# Shaping an antibody interface with NAD kinase

The target is NAD kinase (nadK) from Syntrophomonas wolfei subsp. wolfei.

Target sequence: MKIILVNNRFKENTEKKAQEIAGQLSALNVEVIIDNGLDEPYAGTVDFIMVLGGDGTMLRAARRYGQRAIPVLGVNMGTVGFLSNIEINELAEYLPLILREEYSLEARMMLEVAVFQQQSLLTRVFCLNELLLRSNSPRMLSFALEISGQKLEPYRGDGLIVSTTTGSTAYSLSAGGPIADPQLDAFIVTPVASHIINKRPLVVSPEREISLHLLEEREAIIGIDGQIKMDFGAENRVLIKRAPHPLLMVNLKAKPFFTSIDRSLQRQ

Starting antibody Fv, numbered sequentially along each chain: VH: EVQLVQSGAEVKKPGASVKVSCKASGYTFTSYAIHWVRQAPGQGLEWIGGINTYTGDTTYRRKFQGRVTMTADTSTSTVYMELSSLRSEDTAVYYCARDEGYYDYLSGTFDYWGQGTLVTVSS VL: DVQVTQSPSSLSASVGDRVTITCRSSQSLVYSEGNTYLSWYLHKPGKAPQLLIYDVSNRFSGVPDRFSGSGSGTDFTLTISSLQPEDFATYYCLQATHFPLTFGQGTKVEIK

Backbone model:
């Protein structure tokens, strides 16, 4: 059995704990690859991914490995987020179940994002939460949104968010988007500080293709999961689709989504 | 308009503690981490640590581990840094700064800064 | 700890001059998905530091076009294409790819 341990580069105790867990697993004849983000993603066959950290560490793991249909377990190293399943001090209790593959999987939709310069593909990335288009200056953007070839009236404002249902509790929520059940597949399109009063958030079928481009020369940024940033100008466009594969999240311990919302909203 | 406003200057004796506040406004407080950076007289900038304002998780530079405590009060949108067992070499201007990273993903890019708080430790 | 060394430590220049400051890291600053967490700050006495450049080359919102960043791996450069009177300050690079976060020692730019 081969496992990837994904951890955070900043938390010294997370690194130390990852080495301890790797040692324990090696004693059980489990081969362990540690991914702290400093090396290229492991390209070989892997049976399981264990994320040691919070939602941000899970987002990186999802972008690196989410299209490979590998089970991913979130292990909380602190306060519980939306994407963790078990606590670090519970790992020894659940490890026999992990090794016997006695767990259920929850599928979470991902986005496929393709950025073009004119007709040329610059990059293709995947994301779990959202794509953010935003202004990189004090000036507003003027931009076009197309949904499956249907051109909407131009947008004017600070930007736009295209999120998954998993991402509905992230930037989209702060910008006025709805909370969505992450078991649903949908795009949530949320304007950011729109100057056009009738531009409401949209919930869109996952079978649609979403296209964005600027209508004026402006400095803009495309953000992916709040972690990857790319310059975006009038010569660029972005195409967004449902990714070919969902993230396969391991469920060992019940984590009621709606109870978690109440706690998160109270912290707002 | 993003603003970070810090508490006023402090004079302390060696062995005491100091608690500096940093009040945030103009953005969703719990969406961004806060870091602390100091500058001793005639020296460069030195990173102390950071706090995730949503989870309360902290990360400290090793030399400050055990002497520094960072906390966040979401009801007032305020972060606190307490430094204990003060020494004369802790005399510095202390800055809070916002990490532009979202959630617990720390980018370590400090887009907005507080005005600074002078802490003087004199024996 | 990753060492970050700036060069020069100080310089004197006239308004209109092109100014170049280098930042060298003891280890590669390339992270996941090509992210390179190297940023540049301007600091004037009695004022808060200000972000100029993030991710090596991206200008922060509101920063004038005369500021640009470049480099890769371990070697990075901040360029001021035409120095202005308000650019008299100390400049710092920061690496955030590796724990702990480390600043360069600073470069003081003085107007002749």
């Amino acid at each position: 059995m081969k496992i990837i341990l994904v951890n955070n580069r900043f938390k010294e105790n997370t690194e130390k704990k990852a080495q301890e867990i790797a040692g324990q697993l090696s004693a059980l004849n489990v081969e362990v690859i540690i991914d702290n983000g400093l090396d290229e993603p492991y390209a070989g066959t892997v049976d399981f991914i264990m994320v040691l950290g919070g939602d941000g560490t899970m987002l990186r793991a999802a972008r690196r490995y989410g299209q490979r249909a590998i089970p991913v377990l979130g292990v909380n190293m602190g306060t519980v987020g939306f994407l963790s399943n078990i606590e670090i001090n519970e790992l020894a209790e659940y490890l026999p179940l992990i090794l016997r593959e006695e767990y259920s999987l929850e599928a979470r939709m991902m986005l496929e994002v393709a950025v073009f310069q004119q007709q040329s593909l610059l990059t293709r990335v995947f994301c779990l939460n959202e794509l953010l288009l935003r202004s990189n200056s004090p000036r507003m953007l003027s931009f076009a949104l197309e949904i499956s070839g249907q051109k909407l009236e131009p947008y004017r404002g600070d930007g736009l968010i295209v999120s998954t249902t998993t991402g509905s509790t992230a930037y989209s929520l702060s910008a006025g988007g709805p909370i969505a059940d992450p078991q649903l597949d949908a795009f949530i399109v949320t304007p950011v500080a729109s100057h056009i009063i009738n531009k409401r958030p949209l919930v869109v079928s996952p079978e649609r293709e979403i296209s964005l481009h600027l209508l004026e020369e402006r400095e803009a940024i495309i953000g992916i999961d709040g972690q990857i940033k790319m310059d975006f100008g009038a010569e660029n466009r972005v195409l967004i689709k449902r990714a070919p594969h969902p993230l396969l999240m391991v469920n060992l311990k019940a984590k009621p989504f709606f109870t978690s919302i109440d706690r998160s909203l109270q912290r707002q | 308009e993003v603003q970070l406003v810090q508490s006023g200057a402090e004079v302390k004796k060696p062995g005491a503690s100091v608690k500096v506040s940093c009040k945030a406004s103009g953005y969703t407080f719990t969406s961004y981490a806060i870091h602390w950076v100091r500058q001793a007289p005639g020296q460069g900038l030195e990173w102390i640590g950071g706090i995730n304002t949503y989870t309360g998780d902290t990360t400290y530079r090793r030399k400050f581990q055990g002497r520094v405590t960072m906390t966040a009060d979401t009801s007032t949108s305020t972060v606190y840094m307490e430094l204990s067992s003060l020494r004369s070499e802790d005399t510095a201007v202390y800055y809070c700064a916002r990490d532009e990273g979202y959630y617990d993903y720390l980018s370590g890019t400090f887009d907005y800064w507080g005005q600074g708080t002078l802490v003087t430790v004199s024996s | 700890d990753v060492q970050v060394t700036q060069s020069p430590s100080s310089l004197s220049a006239s308004v209109g001059d092109r100014v170049t400051i280098t930042c060298r890291s003891s280890q590669s600053l390339v992270y996941s998905e090509g992210n390179t967490y190297l940023s540049w700050y301007l600091h004037k006495p009695g004022k808060a530091p200000q972000l100029l450049i993030y991710d090596v080359s991206n200008r922060f919102s509101g920063v004038p076009d005369r500021f640009s960043g470049s480099g890769s791996g371990t070697d990075f450069t901040l360029t001021i294409s035409s120095l202005q009177p308000e650019d008299f300050a100390t400049y710092y690079c920061l690496q955030a790819t590796h724990f702990p976060l480390t600043f360069g020692q600073g470069t003081k730019v003085e107007i002749k």

Every structure and outcome here reflects a computer prediction of the interface, and none comes from an experiment.

## The tyrosines of CDR-H3 and CDR-L1

Round 1 swaps Y to I at position H:103 in the heavy chain, with Y to D at L:37 and S to Q at L:61 in the light chain. Predicted binding is far weaker. In the template, the best design so far, H:Y103 rests against target L59 and A170, L:Y37 lies against target R9, and L:S61 grazes the target loop from N136 to P138. The variant cannot be placed reliably. Losing aromatic surface is a plausible cause, but no single swap can be blamed.

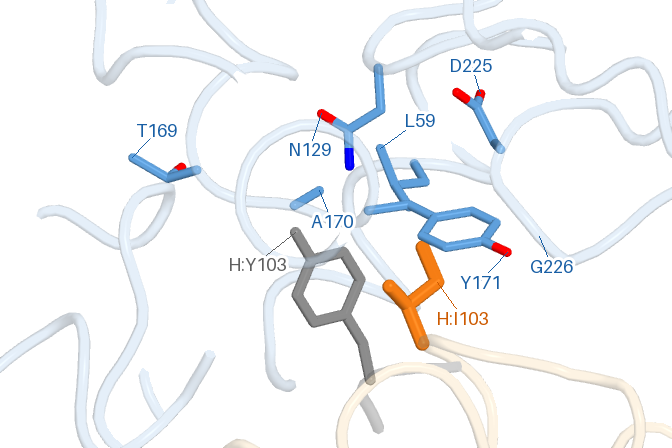
Y to I at H:103 near target L59, A170 and Y171, with the old side chain gray, the new one orange and target residues blue. Throughout, dashed lines are the polar contacts of just the one model drawn; the description keeps to bonds found in a majority of the models.

Round 2 changes Y to L at both H:103 and L:31. The pair is predicted to impair binding severely. L:Y31 normally touches target R9, N36, G37, L38 and R60, hydrogen bonding to R60 and the N36 backbone. Leucine has neither the broad ring nor the hydroxyl for that role. Again no reliable pose emerges, and the loss of H:Y103 may contribute.

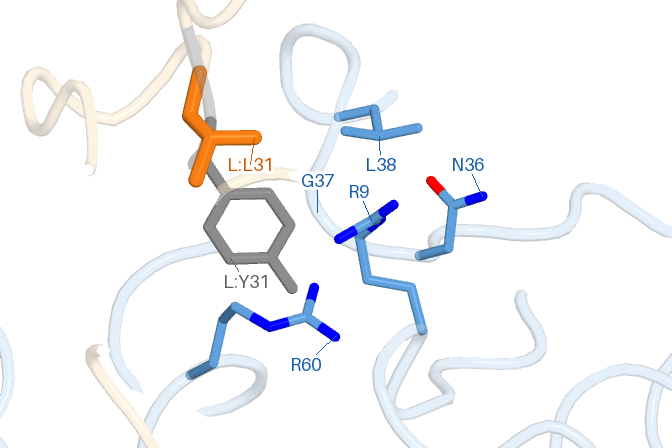
Y to L at L:31, among target R9, N36, G37, L38 and R60.

## CDR-H3 and its neighbors

Round 3 combines S to D at H:31, G to S at H:101 and A to G at L:96. The modelled interaction gets slightly stronger, and this design becomes the template. H:D31 turns a glancing contact with target S174 into a hydrogen bond, a natural role for a carboxylate. H:S101 now brushes target G226, while L:96 keeps its backbone hydrogen bond to target R9. Elsewhere, L:Y54 meets target K229. The small gain belongs to the swaps as a group.

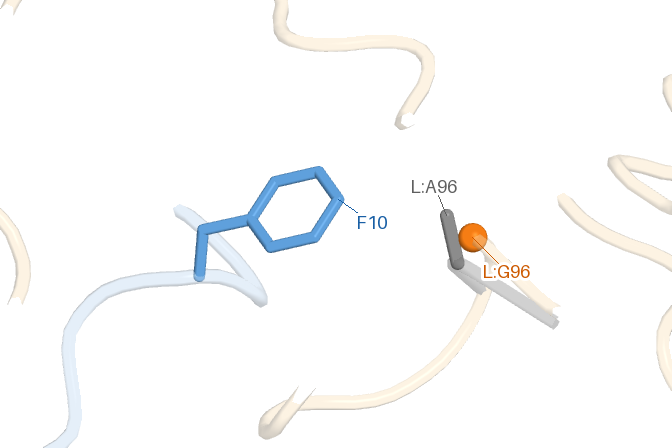
A to G at L:96, beside target F10.

Round 4 tries T to W at H:59 and Y to N at H:105. Predicted binding is about the same, so the template stays. Despite its size, tryptophan only skims target F10 and K11, as threonine does. Asparagine still lies against target Q227, suggesting that this contact needs no ring. H:Y32 gains contact with target Y171, while the salt bridge from H:R62 to target E12 disappears.

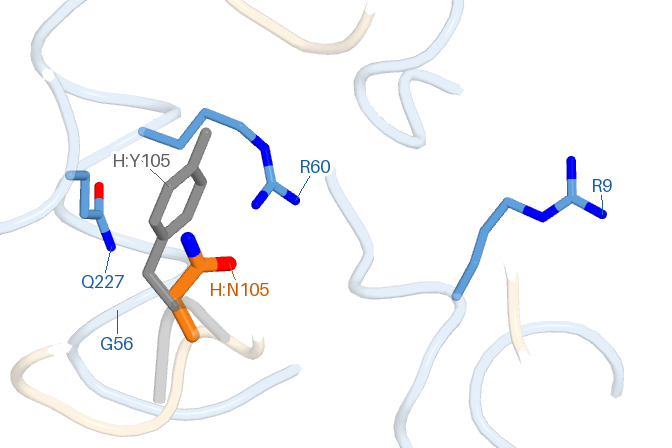
Y to N at H:105, with target R9, G56, R60 and Q227.

Round 5 swaps L to F at H:106 and reverts G to A at L:96. This is predicted to improve binding, and both swaps carry forward. Both positions keep their backbone hydrogen bonds to target R9, and H:106 still meets target F10, now with an aromatic ring. H:Y102 gains contact with target L59 and A170 and a hydrogen bond to N129, although H:D31 loses its bond to target S174. The benefit may come from how the whole loop settles.

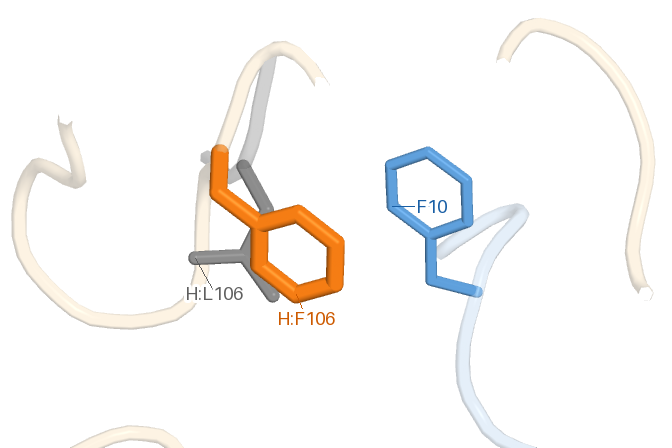
L to F at H:106, beside target F10.

Round 6 pairs N to S at H:52 with F to L at H:106. The calculation strongly disfavors the pair, and neither swap is kept. H:52, in CDR-H2, has no steady target contact before or after, and leucine preserves the contacts with target R9 and F10. However, hydrogen bonds to target N129 and E130 pass from H:Y102 to H:Y103. Since earlier templates accommodate H:L106, an indirect effect of H:52 is plausible, though its own contacts explain nothing.

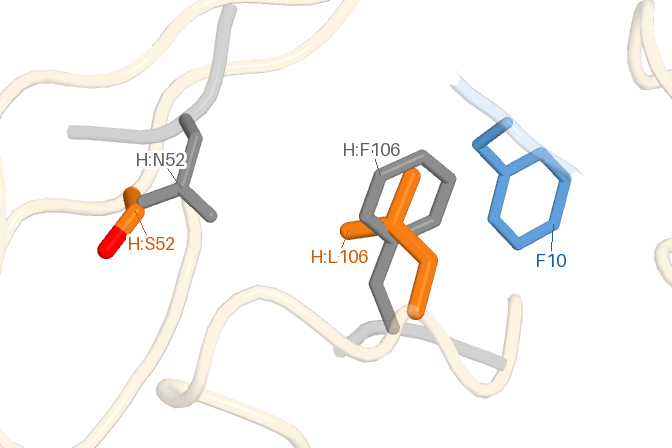
F to L at H:106 and N to S at H:52, with target F10.

Round 7 changes D to Q at H:104 and S to Y at H:107. The modelled interaction gets much weaker, leaving the template in place. H:D104 nestles against target G54 and G56, hydrogen bonding to their backbones and to N8 and T57. Such a glycine-rich turn suits a short carboxylate. The longer, neutral glutamine bonds instead to the backbones of target D55 and V80. H:Y107 reaches target Q227 and K229, while H:Y102 loses contacts. The lost aspartate network is the likeliest cause, though it is not tested alone.

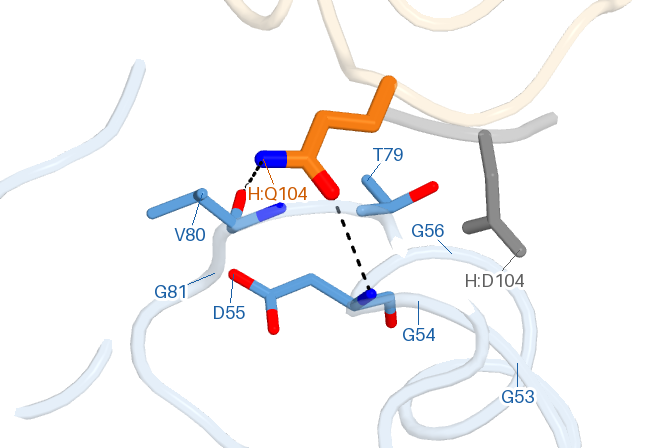
D to Q at H:104, near target G53 to G56 and T79 to G81.

## CDR-L1 and the target's arginines

Round 8 makes the swaps F to L at H:106 and S to D at L:32. Predicted binding is probably weaker, and the template is retained. L:S32 hydrogen bonds to target R64. Aspartate forms salt bridges with R63 and R64 and keeps the backbone bond to target G37, but no longer fits closely against that glycine. H:106 keeps its partners. The contacts do not clearly explain the result, although exposed salt bridges often barely repay the cost of displacing water.

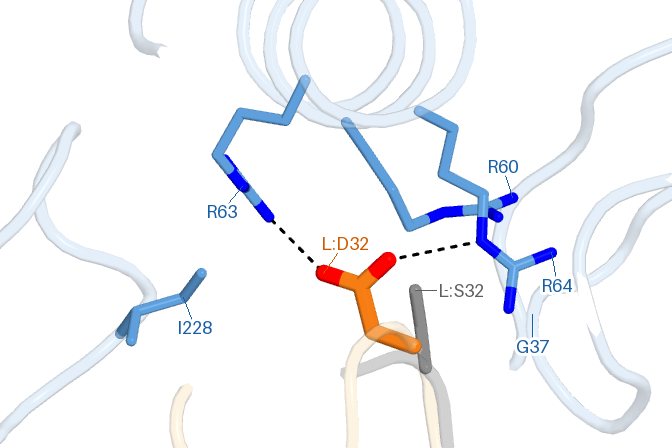
S to D at L:32, with target G37, R60, R63 and R64.

## Around target F10

Round 9 again swaps F to L at H:106, now with F to W at L:99 in CDR-L3. The combination is predicted to boost binding and becomes the template. Where L:F99 only grazes target R9, F10 and E12, the larger indole sits firmly against F10 and E12. H:L106 holds the same contacts as phenylalanine, and H:E100 loses a salt bridge to target R134. Because the leucine swap brings no gain in rounds 6 and 8, tryptophan is the likely source of this one.

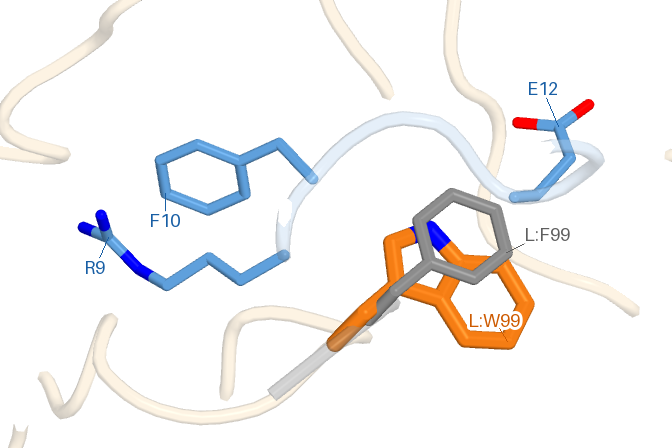
F to W at L:99, with target R9, F10 and E12.

Round 10 tests T to Y at H:59 alone. Predicted binding hardly changes, so threonine stays. Tyrosine gives up a hydrogen bond to the target F10 backbone and lays its ring against F10 and K11. Elsewhere, hydrogen bonds to target R267 and T79 appear, while the salt bridge from L:R59 to target E219 goes. The exchange seems roughly even.

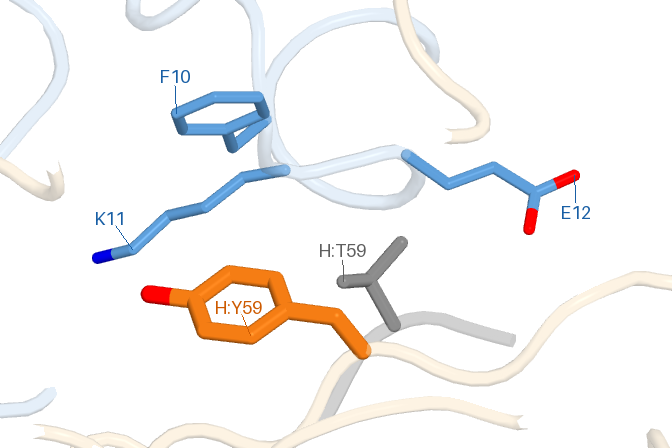
T to Y at H:59, with target F10, K11 and E12.

Round 11 combines T to Y at H:59, L to W at H:106 and W to F at L:99. The set is predicted to diminish binding slightly and is not adopted. H:Y59 again lies along target F10 and K11. H:W106 touches F10 but loses the backbone bond to target R9, and L:F99 keeps F10 while releasing target E12. Either loss could account for the small decline.

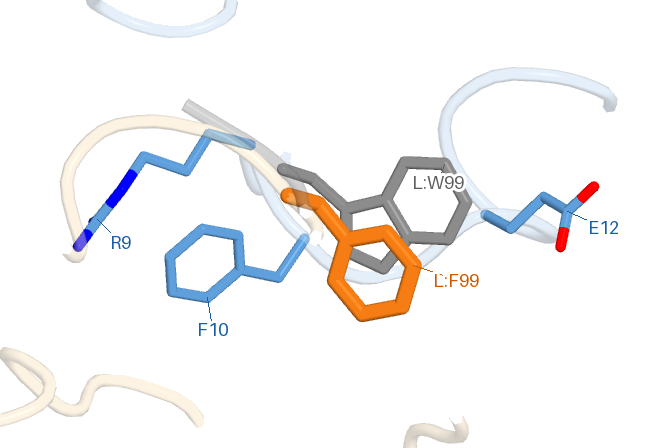
W to F at L:99 in round 11, near target R9, F10 and E12.

Round 12 repeats T to Y at H:59 and W to F at L:99, adding N to K at L:35. The modelled interaction stays about level, and the template stands. Both new rings contact target F10. Lysine merely brushes target Q227, whose backbone accepts a hydrogen bond from L:N35 in the template. H:D57 loses its salt bridge to target K11, while H:Y103 gains contact with target G56 and L59, perhaps in compensation.

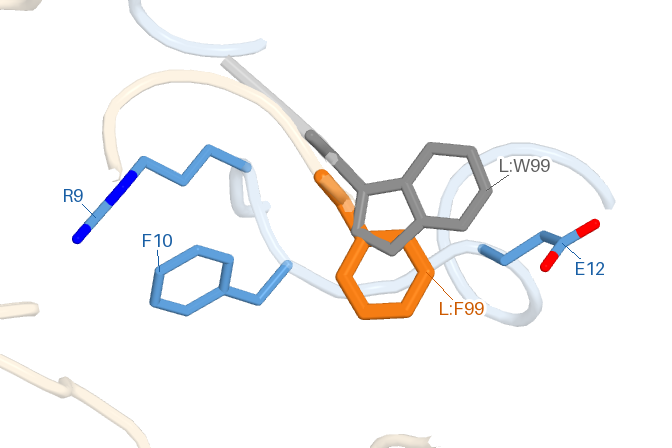
W to F at L:99 in round 12, beside target R9, F10 and E12.

Round 13 joins D to G at H:99 with T to Y at H:59 and W to F at L:99. The calculation shows no clear preference, so nothing carries forward. H:99 makes no steady target contact as either residue. H:Y59 meets target F10 and K11, and L:F99 meets F10 without E12. New contacts from H:T30 and H:D31 to target R267 may offset lost hydrogen bonds to target N8 and R9.

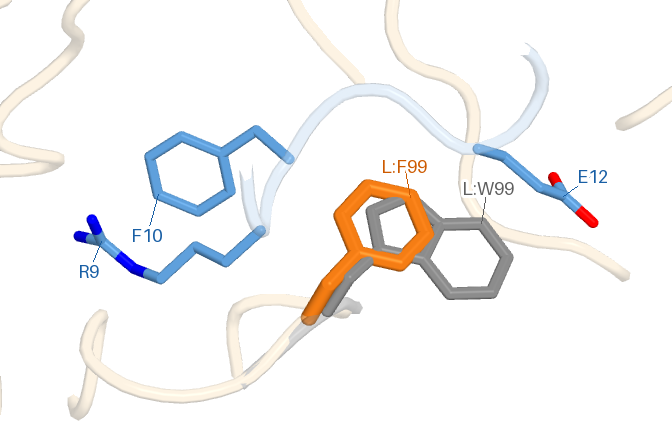
W to F at L:99 in round 13, with target R9, F10 and E12.

Round 14 joins Y to W at H:105 with T to Y at H:59 and W to F at L:99. Predicted binding is far weaker, and the template is unchanged. H:Y105 rests on target Q227 and hydrogen bonds to its backbone, whereas tryptophan finds no steady partner. The antibody shifts, with H:Y59 against target F10 and N13, L:F99 against F10 and E12, and H:D57 parted from target K11. The other two swaps cost little or nothing in rounds 11 to 13, which points to H:W105. Since asparagine is tolerated there, excess bulk is a reasonable explanation.

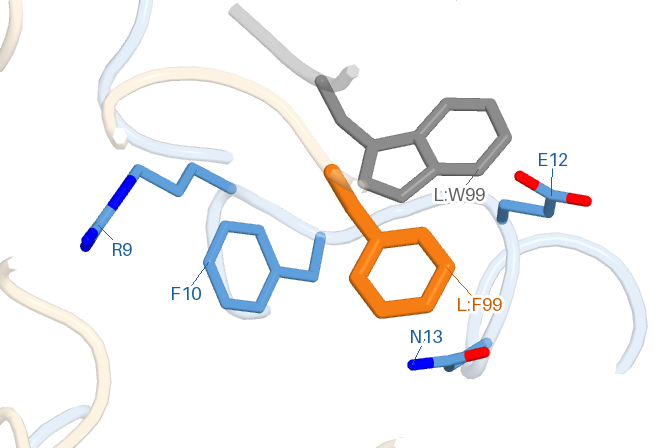
W to F at L:99 in round 14, with target R9, F10, E12 and N13.

## The whole interface

The best design is the template from round 9, whose predicted binding is far stronger than that of the start. It carries S to D at H:31, G to S at H:101 and F to W at L:99, and its interface is modelled with confidence.

Final sequence: VH: EVQLVQSGAEVKKPGASVKVSCKASGYTFTDYAIHWVRQAPGQGLEWIGGINTYTGDTTYRRKFQGRVTMTADTSTSTVYMELSSLRSEDTAVYYCARDESYYDYLSGTFDYWGQGTLVTVSS VL: DVQVTQSPSSLSASVGDRVTITCRSSQSLVYSEGNTYLSWYLHKPGKAPQLLIYDVSNRFSGVPDRFSGSGSGTDFTLTISSLQPEDFATYYCLQATHWPLTFGQGTKVEIK

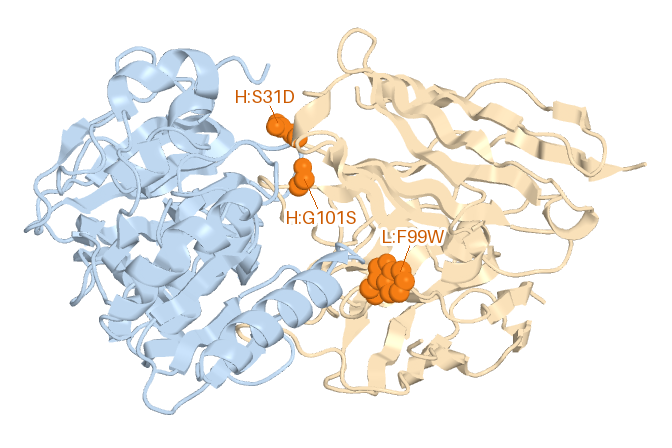
The final complex, with the target pale blue, the binder pale orange and side chains that differ from the start as orange spheres.

The predictions favor a CDR-H3 with a short carboxylate at H:104 for the target turn from G54 to T57, and tyrosines at H:102 and H:103 near target A170. In CDR-L1, they favor keeping tyrosine at L:31, whose ring and hydroxyl suit target N36 to L38 and R60, and probably serine at L:32. Around target F10, they favor hydrophobic cover, with tryptophan at L:99 and leucine at H:106, where phenylalanine also serves alongside L:F99. Acidic H:D57, H:E100 and L:E33 complement target K11, K229 and R63, though no swap tests them.

H:59 accepts larger rings without evident benefit, and extra salt bridges do not guarantee a predicted gain. The calculation most disfavors designs that replace H:Y103 together with a CDR-L1 tyrosine, replace H:D104 or H:N52, or put tryptophan at H:105, though each of these cautions rests on combined swaps.